The target is a bacterial RES domain-containing protein.

Target sequence: MTKRQPSPRYIASRLDAETQLPEGKTERFSGYGVMGLPFDSGHILALRHFPASSIGPGYSSVWHRTPRGAWTFYSDVAPRQACARFFGRGIERIDVTPIDIDWTGPTELIVTVPAAPLEWSIRLAATPATRALNMASRLLPEALWRNRAVLSLMGKTAASLLDLGKVGLHGRAPNGQAFIANPRALWLVDESVAVLGGEELGRPAPREPQARLGDFWIPNRGVFAFGQTCFERLDPDRHATATSAAAAGTTAPA

Starting minibinder sequence: NNFFYDFDYTAEDYKEAYDILKKVLKSHLKKSEKDDDNKDEVKEIKYFLKFFKKEMKKYGIDLDDD

In silico complex, binder last:
Amino acid sequence: MTKRQPSPRYIASRLDAETQLPEGKTERFSGYGVMGLPFDSGHILALRHFPASSIGPGYSSVWHRTPRGAWTFYSDVAPRQACARFFGRGIERIDVTPIDIDWTGPTELIVTVPAAPLEWSIRLAATPATRALNMASRLLPEALWRNRAVLSLMGKTAASLLDLGKVGLHGRAPNGQAFIANPRALWLVDESVAVLGGEELGRPAPREPQARLGDFWIPNRGVFAFGQTCFERLDPDRHATATSAAAAGTTAPA
Amino acid sequence: NNFFYDFDYTAEDYKEAYDILKKVLKSHLKKSEKDDDNKDEVKEIKYFLKFFKKEMKKYGIDLDDD
């Protein structure tokens, strides 16, 4: 009654129940995630939950970057069926392991990776700025969501309104595949606590220099998004996946 | 189906959103007009300012108060 948009928990439950991909020849993913969250310890965490994927079953992944700059991908499906394949030589380690996402309230979730071990609490908030962006997204015609100039302007606008630093909604993944991101609805990460291997990662804080994965920039302020991403088809002759095959032989960390 | 938006937004909601977006887009416009290499961005910004106003009018939401 006083609520002007549905809660993230409600939307997430609808996505788990009903998400379908549009027809097409691109590699397509629909779901939600934390686009990246830098901590004052120098660590970065990201979440992707895709109930629908054109390259395999629905899956979850957690991305972790150390202060030194090394990336580890945790995924509950094989790397060739997950985001890990887009990062090419940029991944130091890939672990195939269970990932749990538990919505503990309308705007609260806990992400657990027992094999890491990681426990990651996330609280989301709506602001006048996120509500304005979400209303604009509702009005935007579907054809414009594929227009690179439109996506560039959307990224600049969101970055300005939400203080995200650089934002890349289209470009090339580290392996060379072209991508488009369609963030249909946004919330800010209001609070987050993470414990990895017994170490508290500190508080969310912007990073200088700002981190990136190819043309995708890790936002300097935590952003949670529902939406889609699309990649051109993987071409083994043009796109590199040098480290992902080394980890593909195990479903759990040794 | 667009289940991201299960609640109907009111005219007041759209007016608030338009005011916030207009302020940012006009700021982008001023920056872009200072740089001759940004002609395409200027056209896009002007397009979106008109687009949102026109789109809301299609749904009976009047934004002519600005």

Every structure and binding effect described here is a computational prediction, not a measurement.

## Variant 1: D13Y

Problem: The starting design is the first template. Is predicted binding worse or better with D13Y?

Solution: Far worse. In the binder's first helix, Asp13 forms a salt bridge with target Arg4 and touches Met135. The tyrosine variant cannot be placed reliably, so its contacts are unknown. A bulky ring may be a poor substitute for an acidic side chain here.

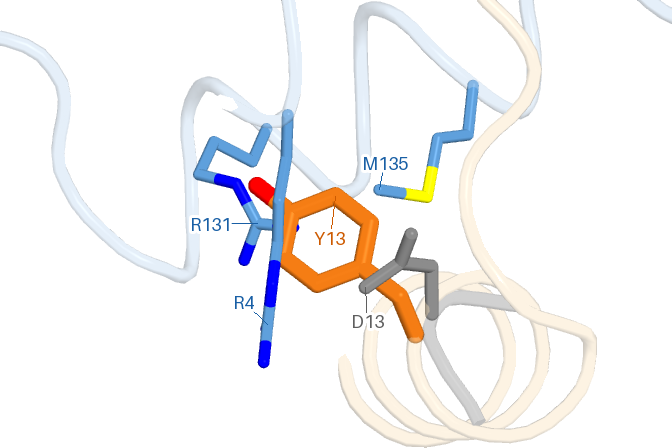
D13Y laid onto the template's pose, with the old side chain gray, the new one orange, and target Arg4, Arg131 and Met135 blue. Each close-up shows one of several predicted models, with close polar atoms joined by dashes; the discussion ignores those that don't recur across predictions.

## Variant 2: Y9F

Problem: A colleague expects Y9F to bind more poorly than the template. Do the predictions agree?

Solution: No, it is predicted to bind more strongly, and it becomes the template. This loop residue stays against target Arg4, Met135 and Arg138 and also reaches Gln5. Binder Asp8 gains a backbone-to-backbone hydrogen bond with target Arg4, and binder Tyr59 meets target Leu139. Removing the hydroxyl may let the loop settle more closely.

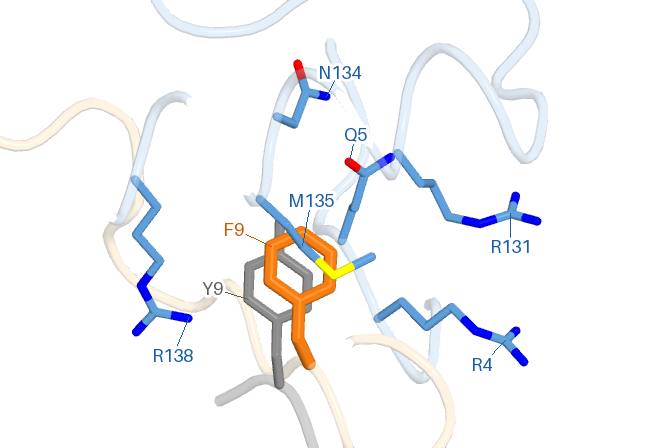
Y9F beside target Arg4, Gln5, Met135 and Arg138.

## Variant 3: F9M

Problem: Relative to the template, is F9M modelled as a tighter or a looser binder?

Solution: Much looser, so Phe9 stays. Its ring lies among target Arg4, Gln5, Met135 and Arg138, whereas methionine yields no dependable model of the complex. Since both tyrosine and phenylalanine fit, the site probably needs a flat, rigid ring more than hydrophobicity alone.

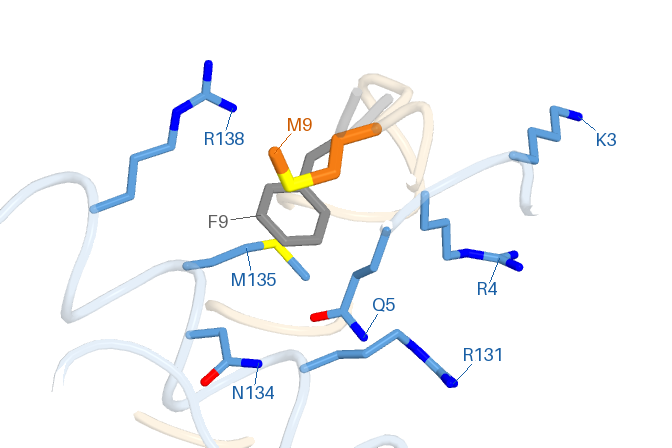
F9M laid onto the template's pose, near target Arg4, Gln5, Met135 and Arg138.

## Variant 4: F3L

Problem: Assume F3L is introduced. Is binding predicted to drop?

Solution: Yes, it is predicted to drop, and Phe3 is retained. From the binder's loop, Phe3 touches target Leu15, Arg184, Phe226, Gly227 and Gln228. Leucine keeps the other contacts but misses Gly227 and Gln228, which suggests it is too small to cover this strand surface.

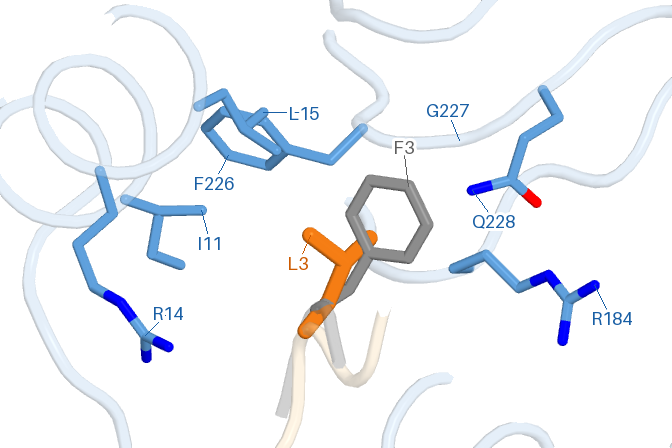
F3L with target Leu15, Arg184, Phe226, Gly227 and Gln228.

## Variant 5: A17S

Problem: Is computed binding worse or better with A17S?

Solution: Better, so the template now carries Y9F and A17S. In the first helix, alanine and serine both rest against target Ala132 and Met135. Elsewhere, binder Leu21, Glu44 and Phe52 gain contacts with target Ala136, Ala149 and Leu139, respectively, while others lapse, including binder Phe9 with target Arg4. Serine shows no hydrogen bond to the target, so the benefit may come from a subtle resettling of the helices.

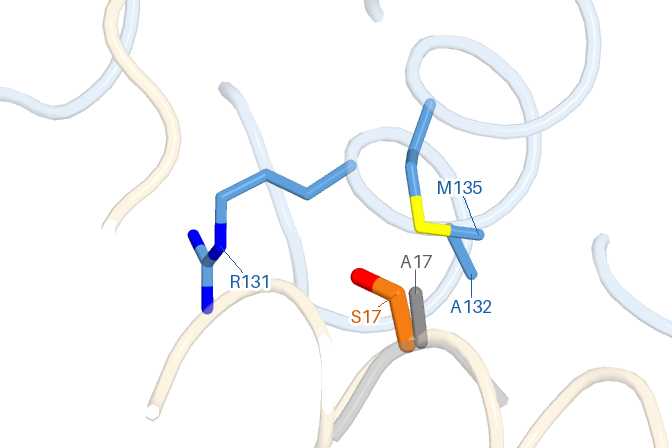
A17S beside target Arg131, Ala132 and Met135.

## Variant 6: E44F

Problem: Is it true, as a colleague thinks, that E44F is predicted to bind more poorly than the template?

Solution: Yes, predicted binding is weaker, and Glu44 stays. In the second helix, Glu44 touches target Ala149. Phenylalanine instead reaches the hydrophobic Leu140, Leu144, Val150 and Leu153. However, binder Tyr47 loses target Leu144 and binder Phe48 loses target Val150, so the new ring seems to compete with its neighbours for a patch they already cover.

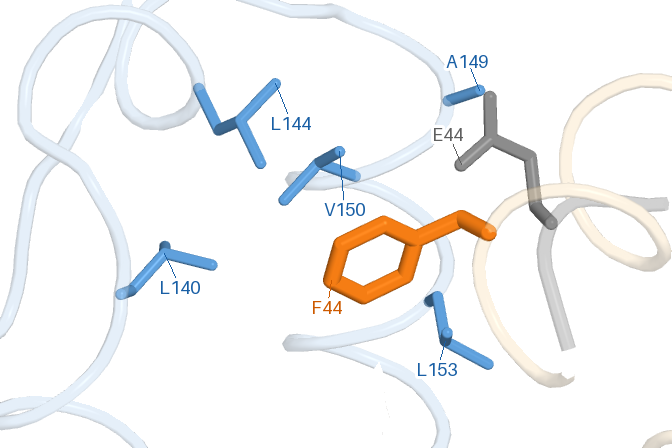
E44F with target Leu140, Leu144, Ala149, Val150 and Leu153.

## Variant 7: Y5R

Problem: Is Y5R expected to bind more tightly or more loosely than the template?

Solution: Neither; predicted affinity is about the same, and the template keeps Tyr5. This loop tyrosine lies against target Arg14. Arginine preserves that contact and adds a backbone hydrogen bond to Arg14 and a salt bridge to target Glu18. It also brings positive charge close to Arg14, which may cancel the gains.

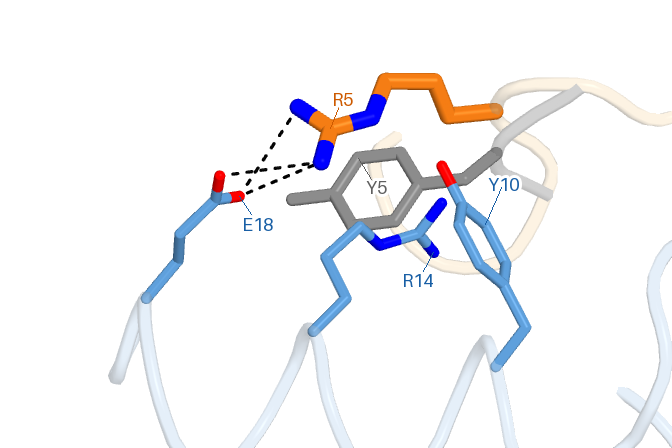
Y5R near target Tyr10, Arg14 and Glu18.

## Variant 8: D13E

Problem: Suppose the template receives D13E. Is binding predicted to fall?

Solution: No, it is predicted to stay roughly level, and the mutation is not carried forward. In this template Asp13 only grazes target Arg4, and glutamate just brushes target Gln5. Keeping the negative charge while adding little bulk may be why the exchange is tolerated.

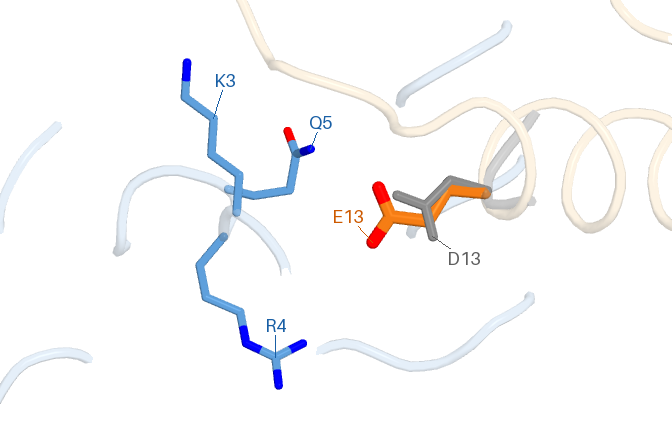
D13E near target Lys3, Arg4 and Gln5.

## Variant 9: F52Q

Problem: Does F52Q make predicted binding worse or better?

Solution: Far worse, so Phe52 remains. From the second helix, its ring covers target Ala136, Leu139 and Leu140. Glutamine still touches Ala136 and Leu139 and hydrogen-bonds to the Ala136 backbone, but it loses Leu140. Binder Phe7 also loses its backbone hydrogen bond to target Arg138. The new bond probably cannot repay the cost of putting a polar amide into a hydrophobic patch.

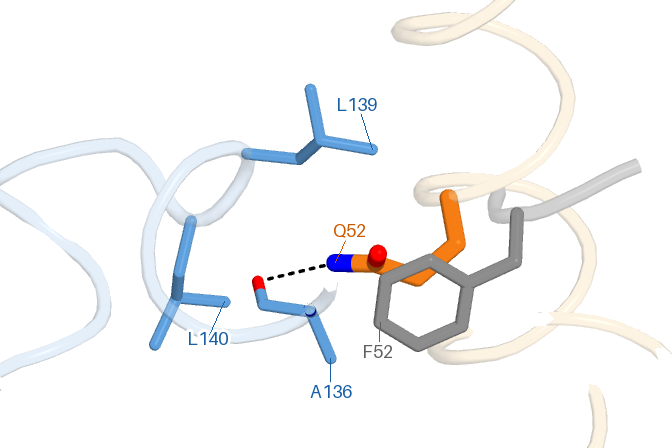
F52Q with target Ala136, Leu139 and Leu140.

## Variant 10: E16S

Problem: A colleague suspects that E16S weakens binding. Is that the prediction?

Solution: Yes, binding is predicted to be much weaker, and Glu16 is kept. This first-helix glutamate forms a salt bridge with target Arg131. Serine, short and uncharged, makes no lasting target contact, and the binder adopts a different pose. The charge pair may help hold the helix in position.

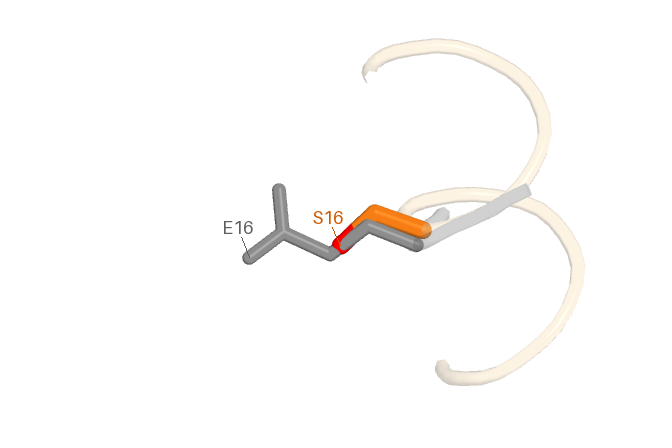
E16S with the old binder laid onto the new pose and no target residue close enough to draw.

## Variant 11: D6T

Problem: Compared with the template, is D6T a tighter or a looser binder in the predictions?

Solution: Looser, so Asp6 stays. This loop aspartate touches target Tyr10 and hydrogen-bonds to it, while threonine merely skims target Pro6. Binder Asn1 also loses its hydrogen bonds to target Gln20 and Ser30. Those disappear with D13E too, at no clear cost, making the lost Tyr10 interaction the likelier cause.

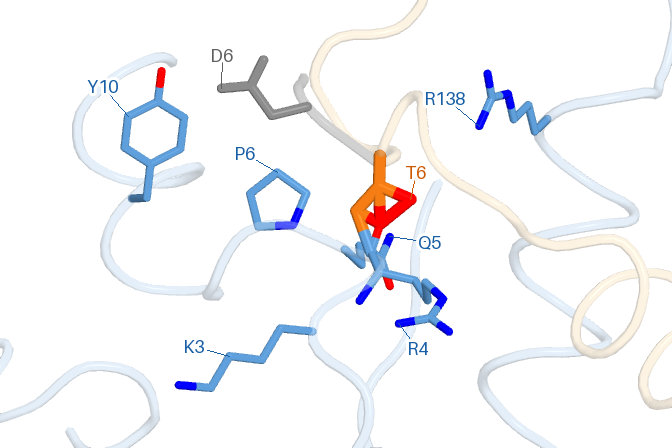
D6T near target Pro6, Tyr10 and Arg138.

## Variant 12: I20F

Problem: If I20F is introduced, is binding predicted to drop?

Solution: Yes, it is predicted to drop sharply, and Ile20 is retained. In the first helix, isoleucine fits among target Pro128, Ala132 and Leu161. Phenylalanine touches Pro128 and Ala129 but leaves Ala132 and Leu161. Both side chains are hydrophobic, so the ring's size or shape is probably the trouble.

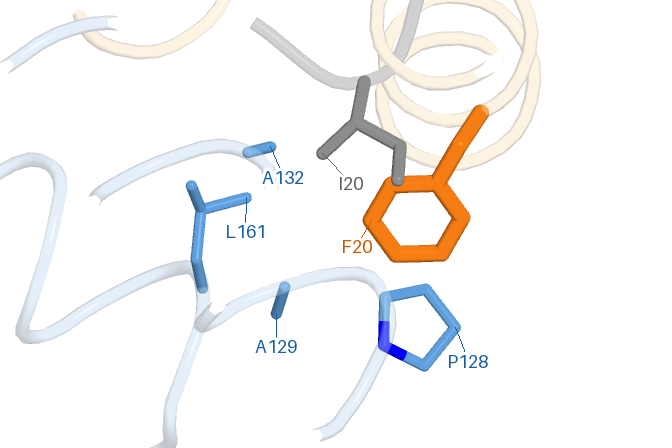
I20F with target Pro128, Ala129, Ala132 and Leu161.

## Variant 13: L25S

Problem: Is modelled binding worse or better with L25S?

Solution: Far worse, and the template is unchanged. Leu25, in the first helix, rests on target Leu153. With serine, no trustworthy bound arrangement emerges. A small polar residue may weaken this hydrophobic contact or the packing between the binder's own helices.

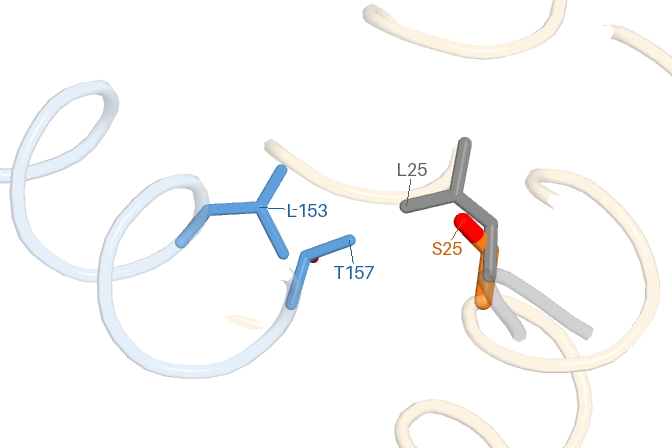
L25S beside target Leu153 and Thr157.

## Variant 14: Y47V

Problem: A colleague thinks Y47V binds more poorly than the template. Does the computation support that view?

Solution: Yes, it is predicted to bind less well, so Tyr47 stays. The tyrosine extends from the second helix to target Leu144, but valine, probably too short, keeps no consistent target contact. Binder Phe51 and Phe52 also lose touch with target Leu140.

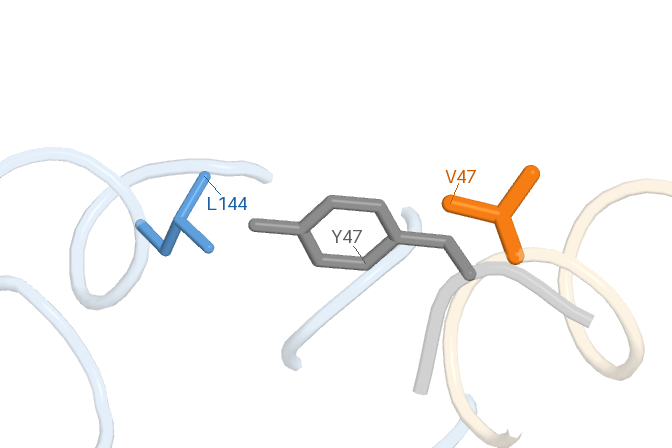
Y47V near target Leu144.

## Variant 15: D13Y

Problem: Relative to the template carrying Y9F and A17S, is D13Y predicted to bind more tightly or more loosely?

Solution: Much more loosely, and Asp13 remains. As on the starting design, the tyrosine variant cannot be positioned with confidence. Here Asp13 makes only glancing contact with target Arg4, so a lost salt bridge is unlikely to be the whole explanation. Since glutamate is tolerated, added bulk, lost charge or both may be responsible.

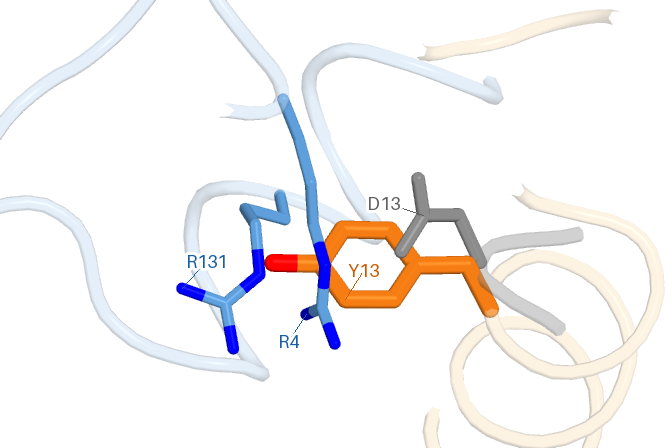
D13Y laid onto the template's pose, near target Arg4 and Arg131.

## What the predictions favor

The best design carries Y9F and A17S. It is predicted to bind far better than the starting design, with a confidently modelled interface.

Final sequence: NNFFYDFDFTAEDYKESYDILKKVLKSHLKKSEKDDDNKDEVKEIKYFLKFFKKEMKKYGIDLDDD

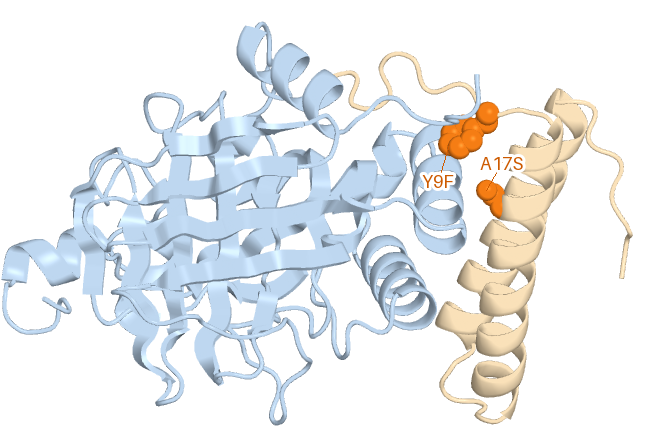
The final complex, with the target pale blue, the binder pale orange, and the Y9F and A17S side chains as orange spheres.

In the binder's opening loop, the predictions favor phenylalanine at position 3, against the target strand around Phe226, and at position 9, against target Met135 and Arg138. They also favor Asp6 as a hydrogen-bond partner for target Tyr10.

Along the first helix, they favor an acidic residue at 13, Glu16 opposite target Arg131, and serine over alanine at 17. Aliphatic Ile20 and Leu25 suit the hydrophobic surface around target Ala132, Leu161 and Leu153.

On the second helix, aromatic Tyr47 and Phe52 cover the target's patch of Leu139, Leu140 and Leu144. Binder Phe48 and Phe51 share that surface, though neither is tested by mutation.

Position 5 accepts tyrosine or arginine. Elsewhere, the predictions argue against replacing the rings at 3, 9 and 47 with smaller side chains, making 25 or 52 polar, removing the carboxylates at 6 and 16, or adding rings at 13, 20 and 44.